# Side-chain edits in a minibinder against carbonic anhydrase

The target is a carbonic anhydrase from Lactobacillaceae.

Target sequence: MQHLDYSQQDTWRQADDTPFQSPIDINQQQSKPVMASAMTLTFQGQTTYDDRIVGEQFLVNGTLQLDGETWQLERFHFHDGAEHLIDGQRHDAEIHFVCRQGERVLVLAVLADVASDVTSTPIQAILNGPVAAQTLVGLLPTDRAYFRYVGSLTTPPLGQDVTWLVLAQPIGMTAADTALLHARYPENYRDVQALAGREILYVSGKK

Starting binder sequence: SRKTARELARVRDDPALARRALRFALEDLEALRMLRRAGRARGMSRAERRLLDDAQRFVEGIIRSLRAQ

In silico complex, binder last:
């Protein structure tokens, strides 16, 4: 399937869209530290490939336990070039785990960088066919500290009121992984949007 | 349309997965409406119109398949 053209991304936003858009440049010094709380993402079954105009989606069952609430994992997908910046830095890739609780939407974002000491990741296996849920654990960093803010989806329809959790610790990737993401959908990242006065919380993964 | 019969059958046989896939397909229809509105404002090429029409047919096919159960 042919995918959405990101060169036209400046035309996506409608006049009546929320000013609280995503992605953003997260300034760590301006984030507000808050008390650590438990966050656990689990996966069940296997992945199902579902390619759409907005990109390749991987449907999977699972749950996110967050602050005593349960969110239902629905899908995940990759971006070639990270969407969120950390202190102005663009990481090599970003992974979005899209979760839902009724009408509420939460996206857990994992940043990824090429690292010379990483020899394999699950990324190639995921792109080549269904994988068992236990394989997906390799997409998560061990440190679960995160930034939290409210934004939007990053592709049309740019749905509002999205809770973003951006994990602070990147995972490592291989150069082959980034070449594969680039070959499949190059530079499918939206430019950063104005913070528009929003508060960014920093939630420690350690007590 | 290019999804294998095995992949689509798995989605249909799991009611929770089918509901999620259907919800996502409905979001895609809204995305396509938004993209057409933006395209009309700036002038849409023939290639861009074909992309949106093809995506529309694909998503409508997913919806029909999921609702047939």

Every structure and binding outcome here comes from computation, not from experiment.

1. The starting binder is the first template, the design on which edits are made. Phe24→Val replaces a ring on its second helix that rests against target Arg52, Val54, Gln57 and Arg75. As modeled, the edit appears to impair binding. Valine reaches only Arg52, which suggests that it is too small to span this patch. The template keeps Phe24.

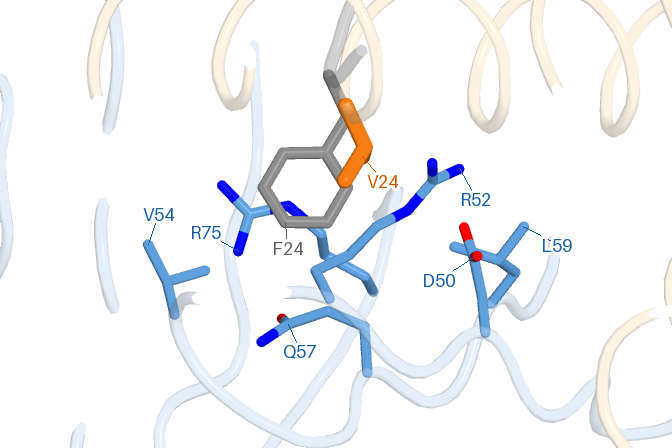
Phe24→Val, with the old side chain in gray, the new one in orange and target residues, including Arg52, Val54, Gln57 and Arg75, in blue. Each close-up shows one of several predicted models, with close polar atoms joined by dashes; the text goes by what most predictions agree on, which may be fewer bonds.

2. Arg2→Gln/Arg10→Trp alters the first helix. Binder Arg2 has no lasting target contact, while Arg10 lies against target Gln46 and hydrogen-bonds to Thr48 and the Thr47 backbone. The variant is predicted to keep roughly the template's affinity. Neither new residue engages the target steadily, so the bonds of Arg10 seem to add little in this setting. Neither edit is kept.

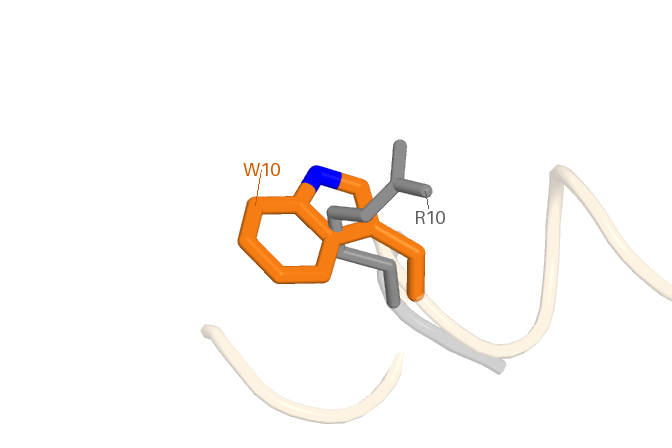
Arg10→Trp, with the old binder laid onto the new pose and no target residue near enough to draw.

3. Arg10→His/Phe24→Glu replaces both the arginine that contacts target Gln46, Thr47 and Thr48 and the ring beside target Arg52 and Arg75. This form is expected to grip the target less tightly. His10 retains a hydrogen bond to Thr48. Glu24 forms salt bridges with both target arginines but also sits near the acidic target residues Asp50 and Glu74. Repulsion and the loss of the ring may outweigh the new bridges, though His10 could share the blame. The template stands.

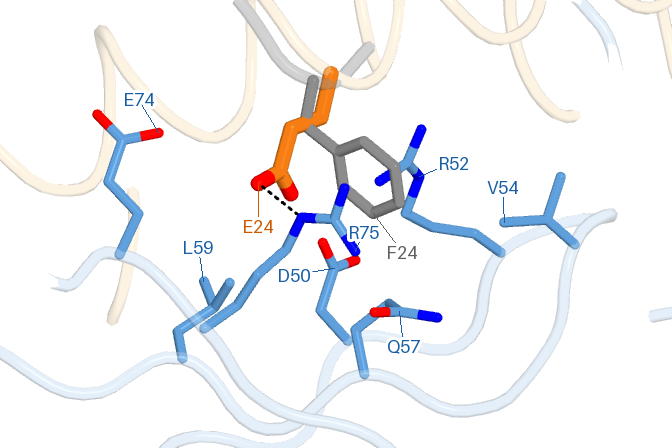
Phe24→Glu among target residues including Asp50, Arg52, Glu74 and Arg75.

4. Leu32→Tyr/Leu52→Met changes two binder leucines, on the second and third helices, that only graze target Ile53. In the model, the pair appears to impair binding severely. Tyr32 now presses against Ile53, Met52 has no stable partner, and binder Ala55 loses its own contact with Ile53. The bulky tyrosine may disturb how the helices fit together, but the contacts alone do not explain so large a loss. Both leucines stay.

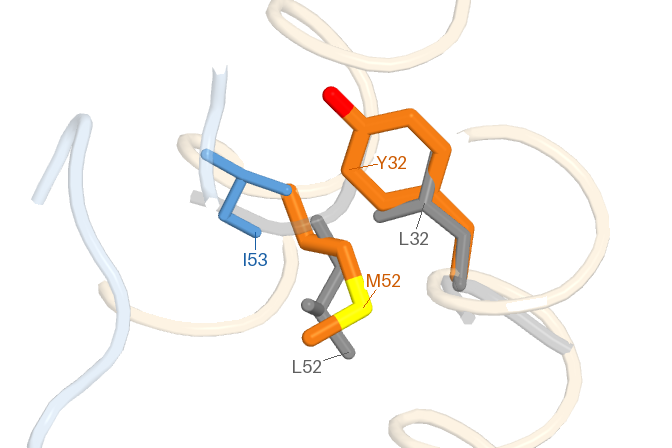
Leu32→Tyr/Leu52→Met beside target Ile53.

5. In Ala38→Val/Phe58→Ala/Ile62→Lys, the outgoing alanine touches target Thr11, the phenylalanine touches target Met1, and the isoleucine brushes target Arg52. The variant is predicted to gain affinity. Val38 and Ala58 keep the same partners, while Lys62 makes a salt bridge to target Asp50 and a hydrogen bond to the backbone of target Asp51. Trading a little-used hydrophobic group for a paired charge is a plausible source of the gain, although the three edits are not separated. This variant becomes the template.

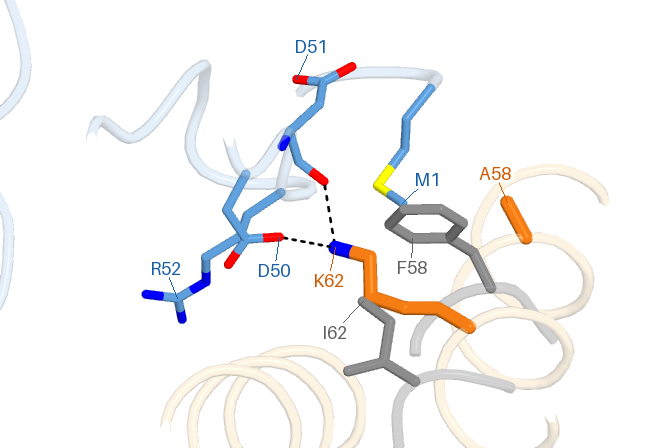
Ile62→Lys and Phe58→Ala with target Met1, Asp50, Asp51 and Arg52.

6. Asp28→Glu/Ala55→Ser lengthens a second-helix aspartate that forms a salt bridge with target Arg52 and a hydrogen bond with the backbone of target Ile53. It also adds a hydroxyl to an alanine that skims target Gln2 and Ile53. This form is computed to hold the target less tightly. Glu28 preserves the aspartate's bonds and Ser55 settles against Ile53, but binder Glu27 switches its salt bridge from target Arg52 to Arg100. Fitting in either larger side chain may shift the neighboring contacts. The template is unchanged.

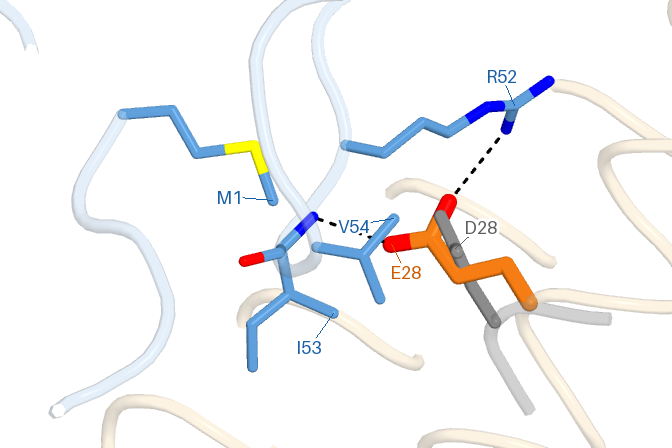
Asp28→Glu with target Met1, Arg52, Ile53 and Val54.

7. Ala31→Ile/Ala58→Phe enlarges two binder alanines, which touch target Pro156 and Met1 respectively. Modeled together, the edits appear to enhance binding. Ile31 reaches target Ile53, Pro156 and Pro157, and the restored Phe58 lies against Met1. Isoleucine probably fills a nonpolar gap between two target loops, though the returning ring may contribute too. Both edits pass into the template.

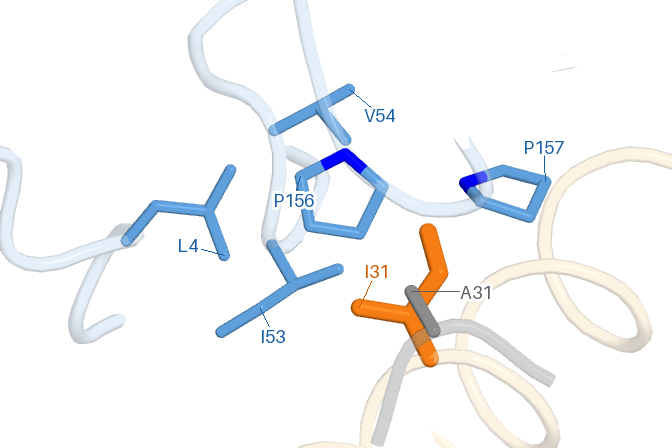
Ala31→Ile among target residues including Ile53, Pro156 and Pro157.

8. Glu7→Met replaces a first-helix glutamate that leans on target Tyr49. The variant is expected to gain affinity. Met7 contacts both Thr48 and Tyr49 on that target strand, and binder Lys3 also comes to rest on Tyr49, although binder Ile31 loses touch with target Pro157. A flexible, uncharged side chain likely suits the threonine and the aromatic ring better than a carboxylate, which is costly to shield from water. Met7 is carried forward.

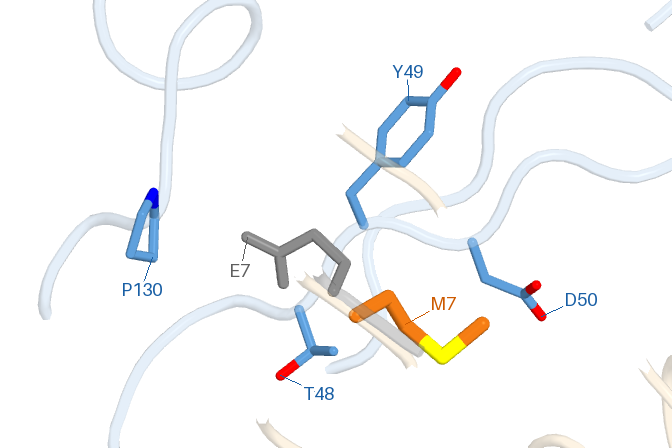
Glu7→Met with target Thr48, Tyr49, Asp50 and Pro130.

9. Asp28→Ile puts a branched hydrocarbon in place of the carboxylate that bonds to target Arg52 and the Ile53 backbone. This form is predicted to grip far less tightly. The model cannot place it reliably on the target, so no new contacts can be described. Isoleucine can form neither of the aspartate's side-chain bonds, which suggests that they help anchor the binder. The template retains Asp28.

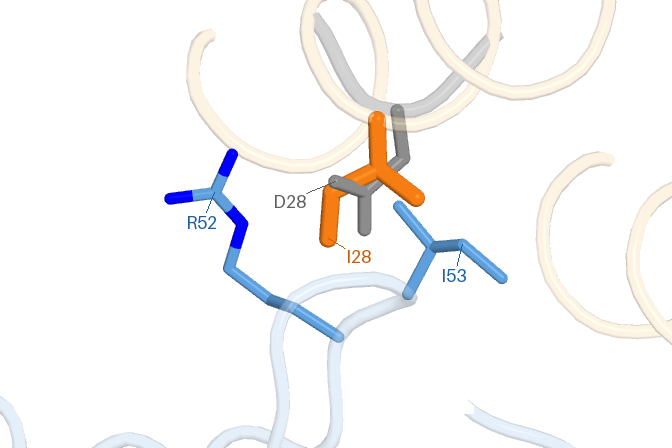
Asp28→Ile, with the variant laid onto the template's pose beside target Arg52 and Ile53.

10. Met34→Gln/Lys62→Ile replaces a methionine resting on target Pro156 and the lysine bonded to target Asp50 and Asp51. The modeled combination appears to weaken binding greatly. Gln34 hydrogen-bonds to the backbone of target Trp12 and Ile62 lies against target Arg52, but both lysine bonds are gone. Their loss is a likely cause, possibly compounded by giving up the nonpolar contact with proline. Neither edit is adopted.

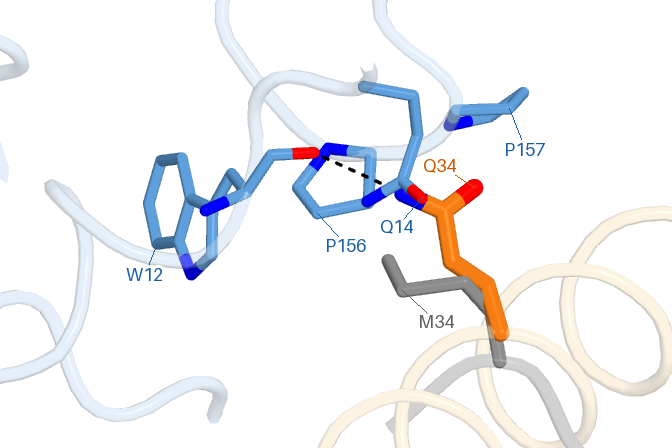
Met34→Gln with target Trp12, Gln14, Pro156 and Pro157.

11. Asp28→Gln offers a neutral amide where the aspartate engages target Arg52 and the Ile53 backbone. The variant is predicted to lose much of its affinity, and no dependable bound arrangement emerges. Glutamine can hydrogen-bond, so polarity alone seems insufficient. Since glutamate keeps both bonds while neither neutral replacement docks reliably, negative charge probably matters here. Asp28 stays.

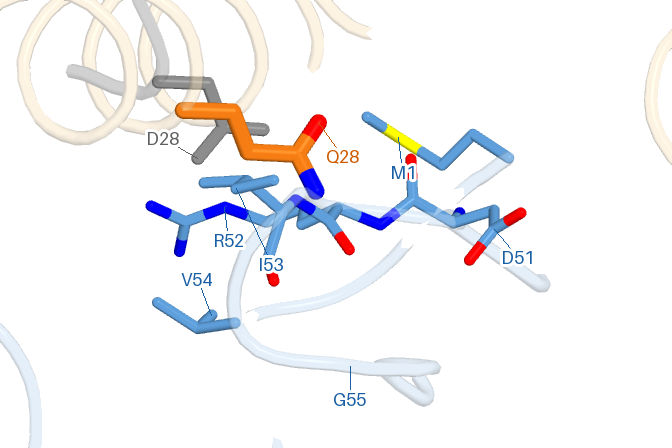
Asp28→Gln, with the variant laid onto the template's pose near target residues including Asp51, Arg52 and Ile53.

12. Met7→Tyr/Arg20→Gln changes the methionine on target Thr48 and Tyr49, along with a second-helix arginine that hydrogen-bonds to target Asn61 and the backbones of Val60 and Glu74. The computed grip of this form is weaker. Tyr7 touches target Tyr49 and Asp50 but leaves Thr48, and Gln20 scarcely reaches target Leu59 and Glu74. Glutamine seems too short to reproduce the arginine's network, though the tyrosine may also carry a cost. The template remains as it is.

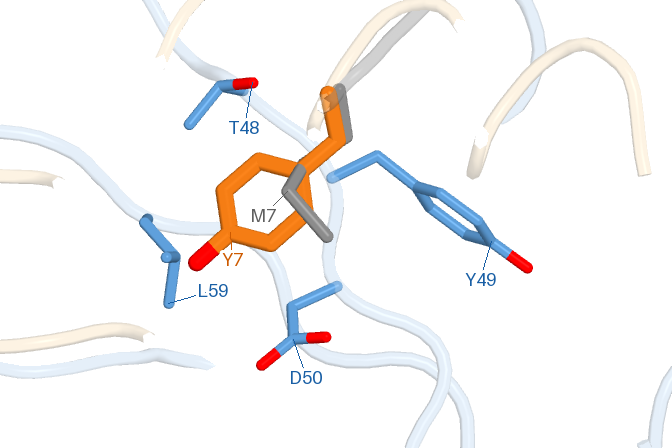
Met7→Tyr with target Thr48, Tyr49, Asp50 and Leu59.

13. Lys3→Val/Leu35→Tyr removes a lysine that contacts target Tyr49, bonds to the Leu127 backbone and sits near the like-charged Arg184. The outgoing leucine touches target Leu4. In the model, these edits appear to impair binding. Val3 keeps only the Tyr49 contact. Tyr35 stays on Leu4 and adds a hydrogen bond to target Trp12, while binder Val38 parts from target Thr11. The new bond and the relief of repulsion apparently fail to repay what is lost, and both edits are dropped.

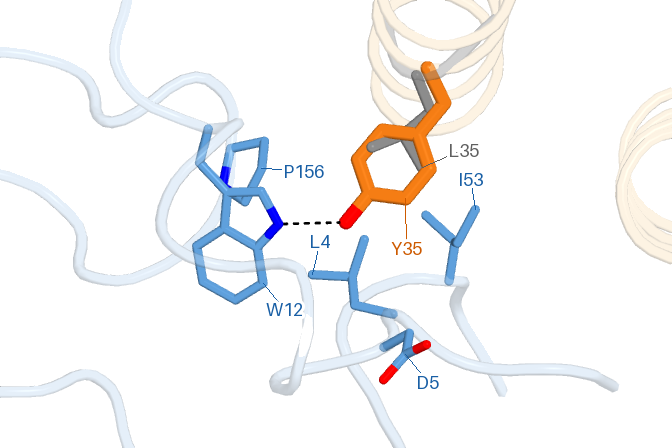
Leu35→Tyr among target residues including Leu4, Trp12 and Pro156.

14. Ala9→Glu/Phe58→Ile/Lys62→Ile alters an alanine with no regular target partner, the ring on target Met1, and the lysine paired with target Asp50 and Asp51. The variant is expected to lose affinity sharply. Ile58 still touches Met1, while neither Glu9 nor Ile62 holds a contact. This variant and variant 10 share only the Lys62→Ile edit, which points to the lysine's bonds as important, though neither tests it alone. The template is retained.

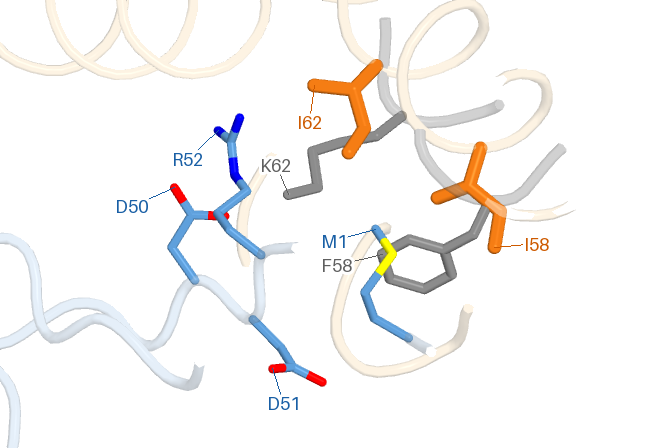
Lys62→Ile and Phe58→Ile with target Met1, Asp50, Asp51 and Arg52.

15. Arg20→Glu/Ile31→Ala/Phe58→Ile replaces the arginine bonded to target Val60, Asn61 and Glu74, the isoleucine between target Ile53 and Pro156, and the ring on target Met1. This form is predicted to hold the target less tightly. Glu20 lacks the hydrogen bonds and brings a negative charge next to Glu74, Ala31 reaches only Pro156, and Ile58 stays on Met1. Repulsion, lost bonds and thinner packing may all contribute. None of the edits is kept.

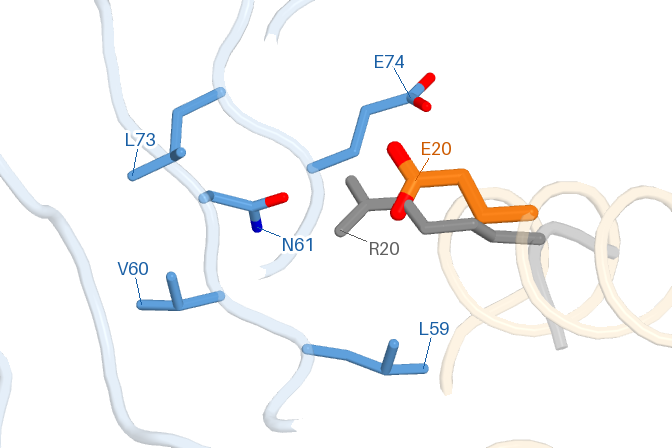
Arg20→Glu among target residues including Val60, Asn61 and Glu74.

The best design overall is variant 8, which differs from the start by Glu7→Met/Ala31→Ile/Ala38→Val/Ile62→Lys. Its interface is modeled with confidence, and it is predicted to bind far better than the starting binder.

Final binder sequence: SRKTARMLARVRDDPALARRALRFALEDLEILRMLRRVGRARGMSRAERRLLDDAQRFVEGKIRSLRAQ

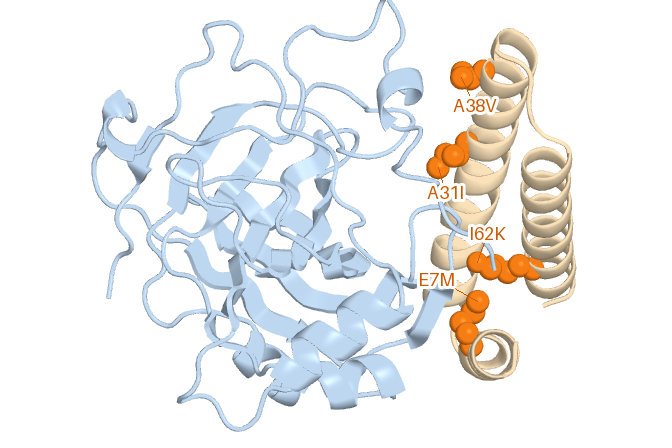
The final complex, with the target in pale blue, the binder in pale orange and the side chains that differ from the start as orange spheres.

Against this target, the predictions favor complementary charges along the target stretch from Asp50 to Ile53. The clearest case is binder Asp28, which engages target Arg52 and the Ile53 backbone. Binder Lys62, opposite target Asp50, draws its support from combined edits, as does binder Arg20, a long hydrogen-bond donor to target Val60, Asn61 and Glu74.

Around these anchors, the predictions favor nonpolar side chains of fitting size: methionine at binder position 7 against target Thr48 and Tyr49, phenylalanine at 24 across target Arg52 and Arg75, and probably isoleucine at 31 between target Ile53 and Pro156. They disfavor neutral replacements at 28 and a small side chain at 24. On the less certain evidence of combined edits, they also disfavor acids at 20 or 24, isoleucine at 62, and tyrosine at 7, 32 or 35, even where it adds a contact.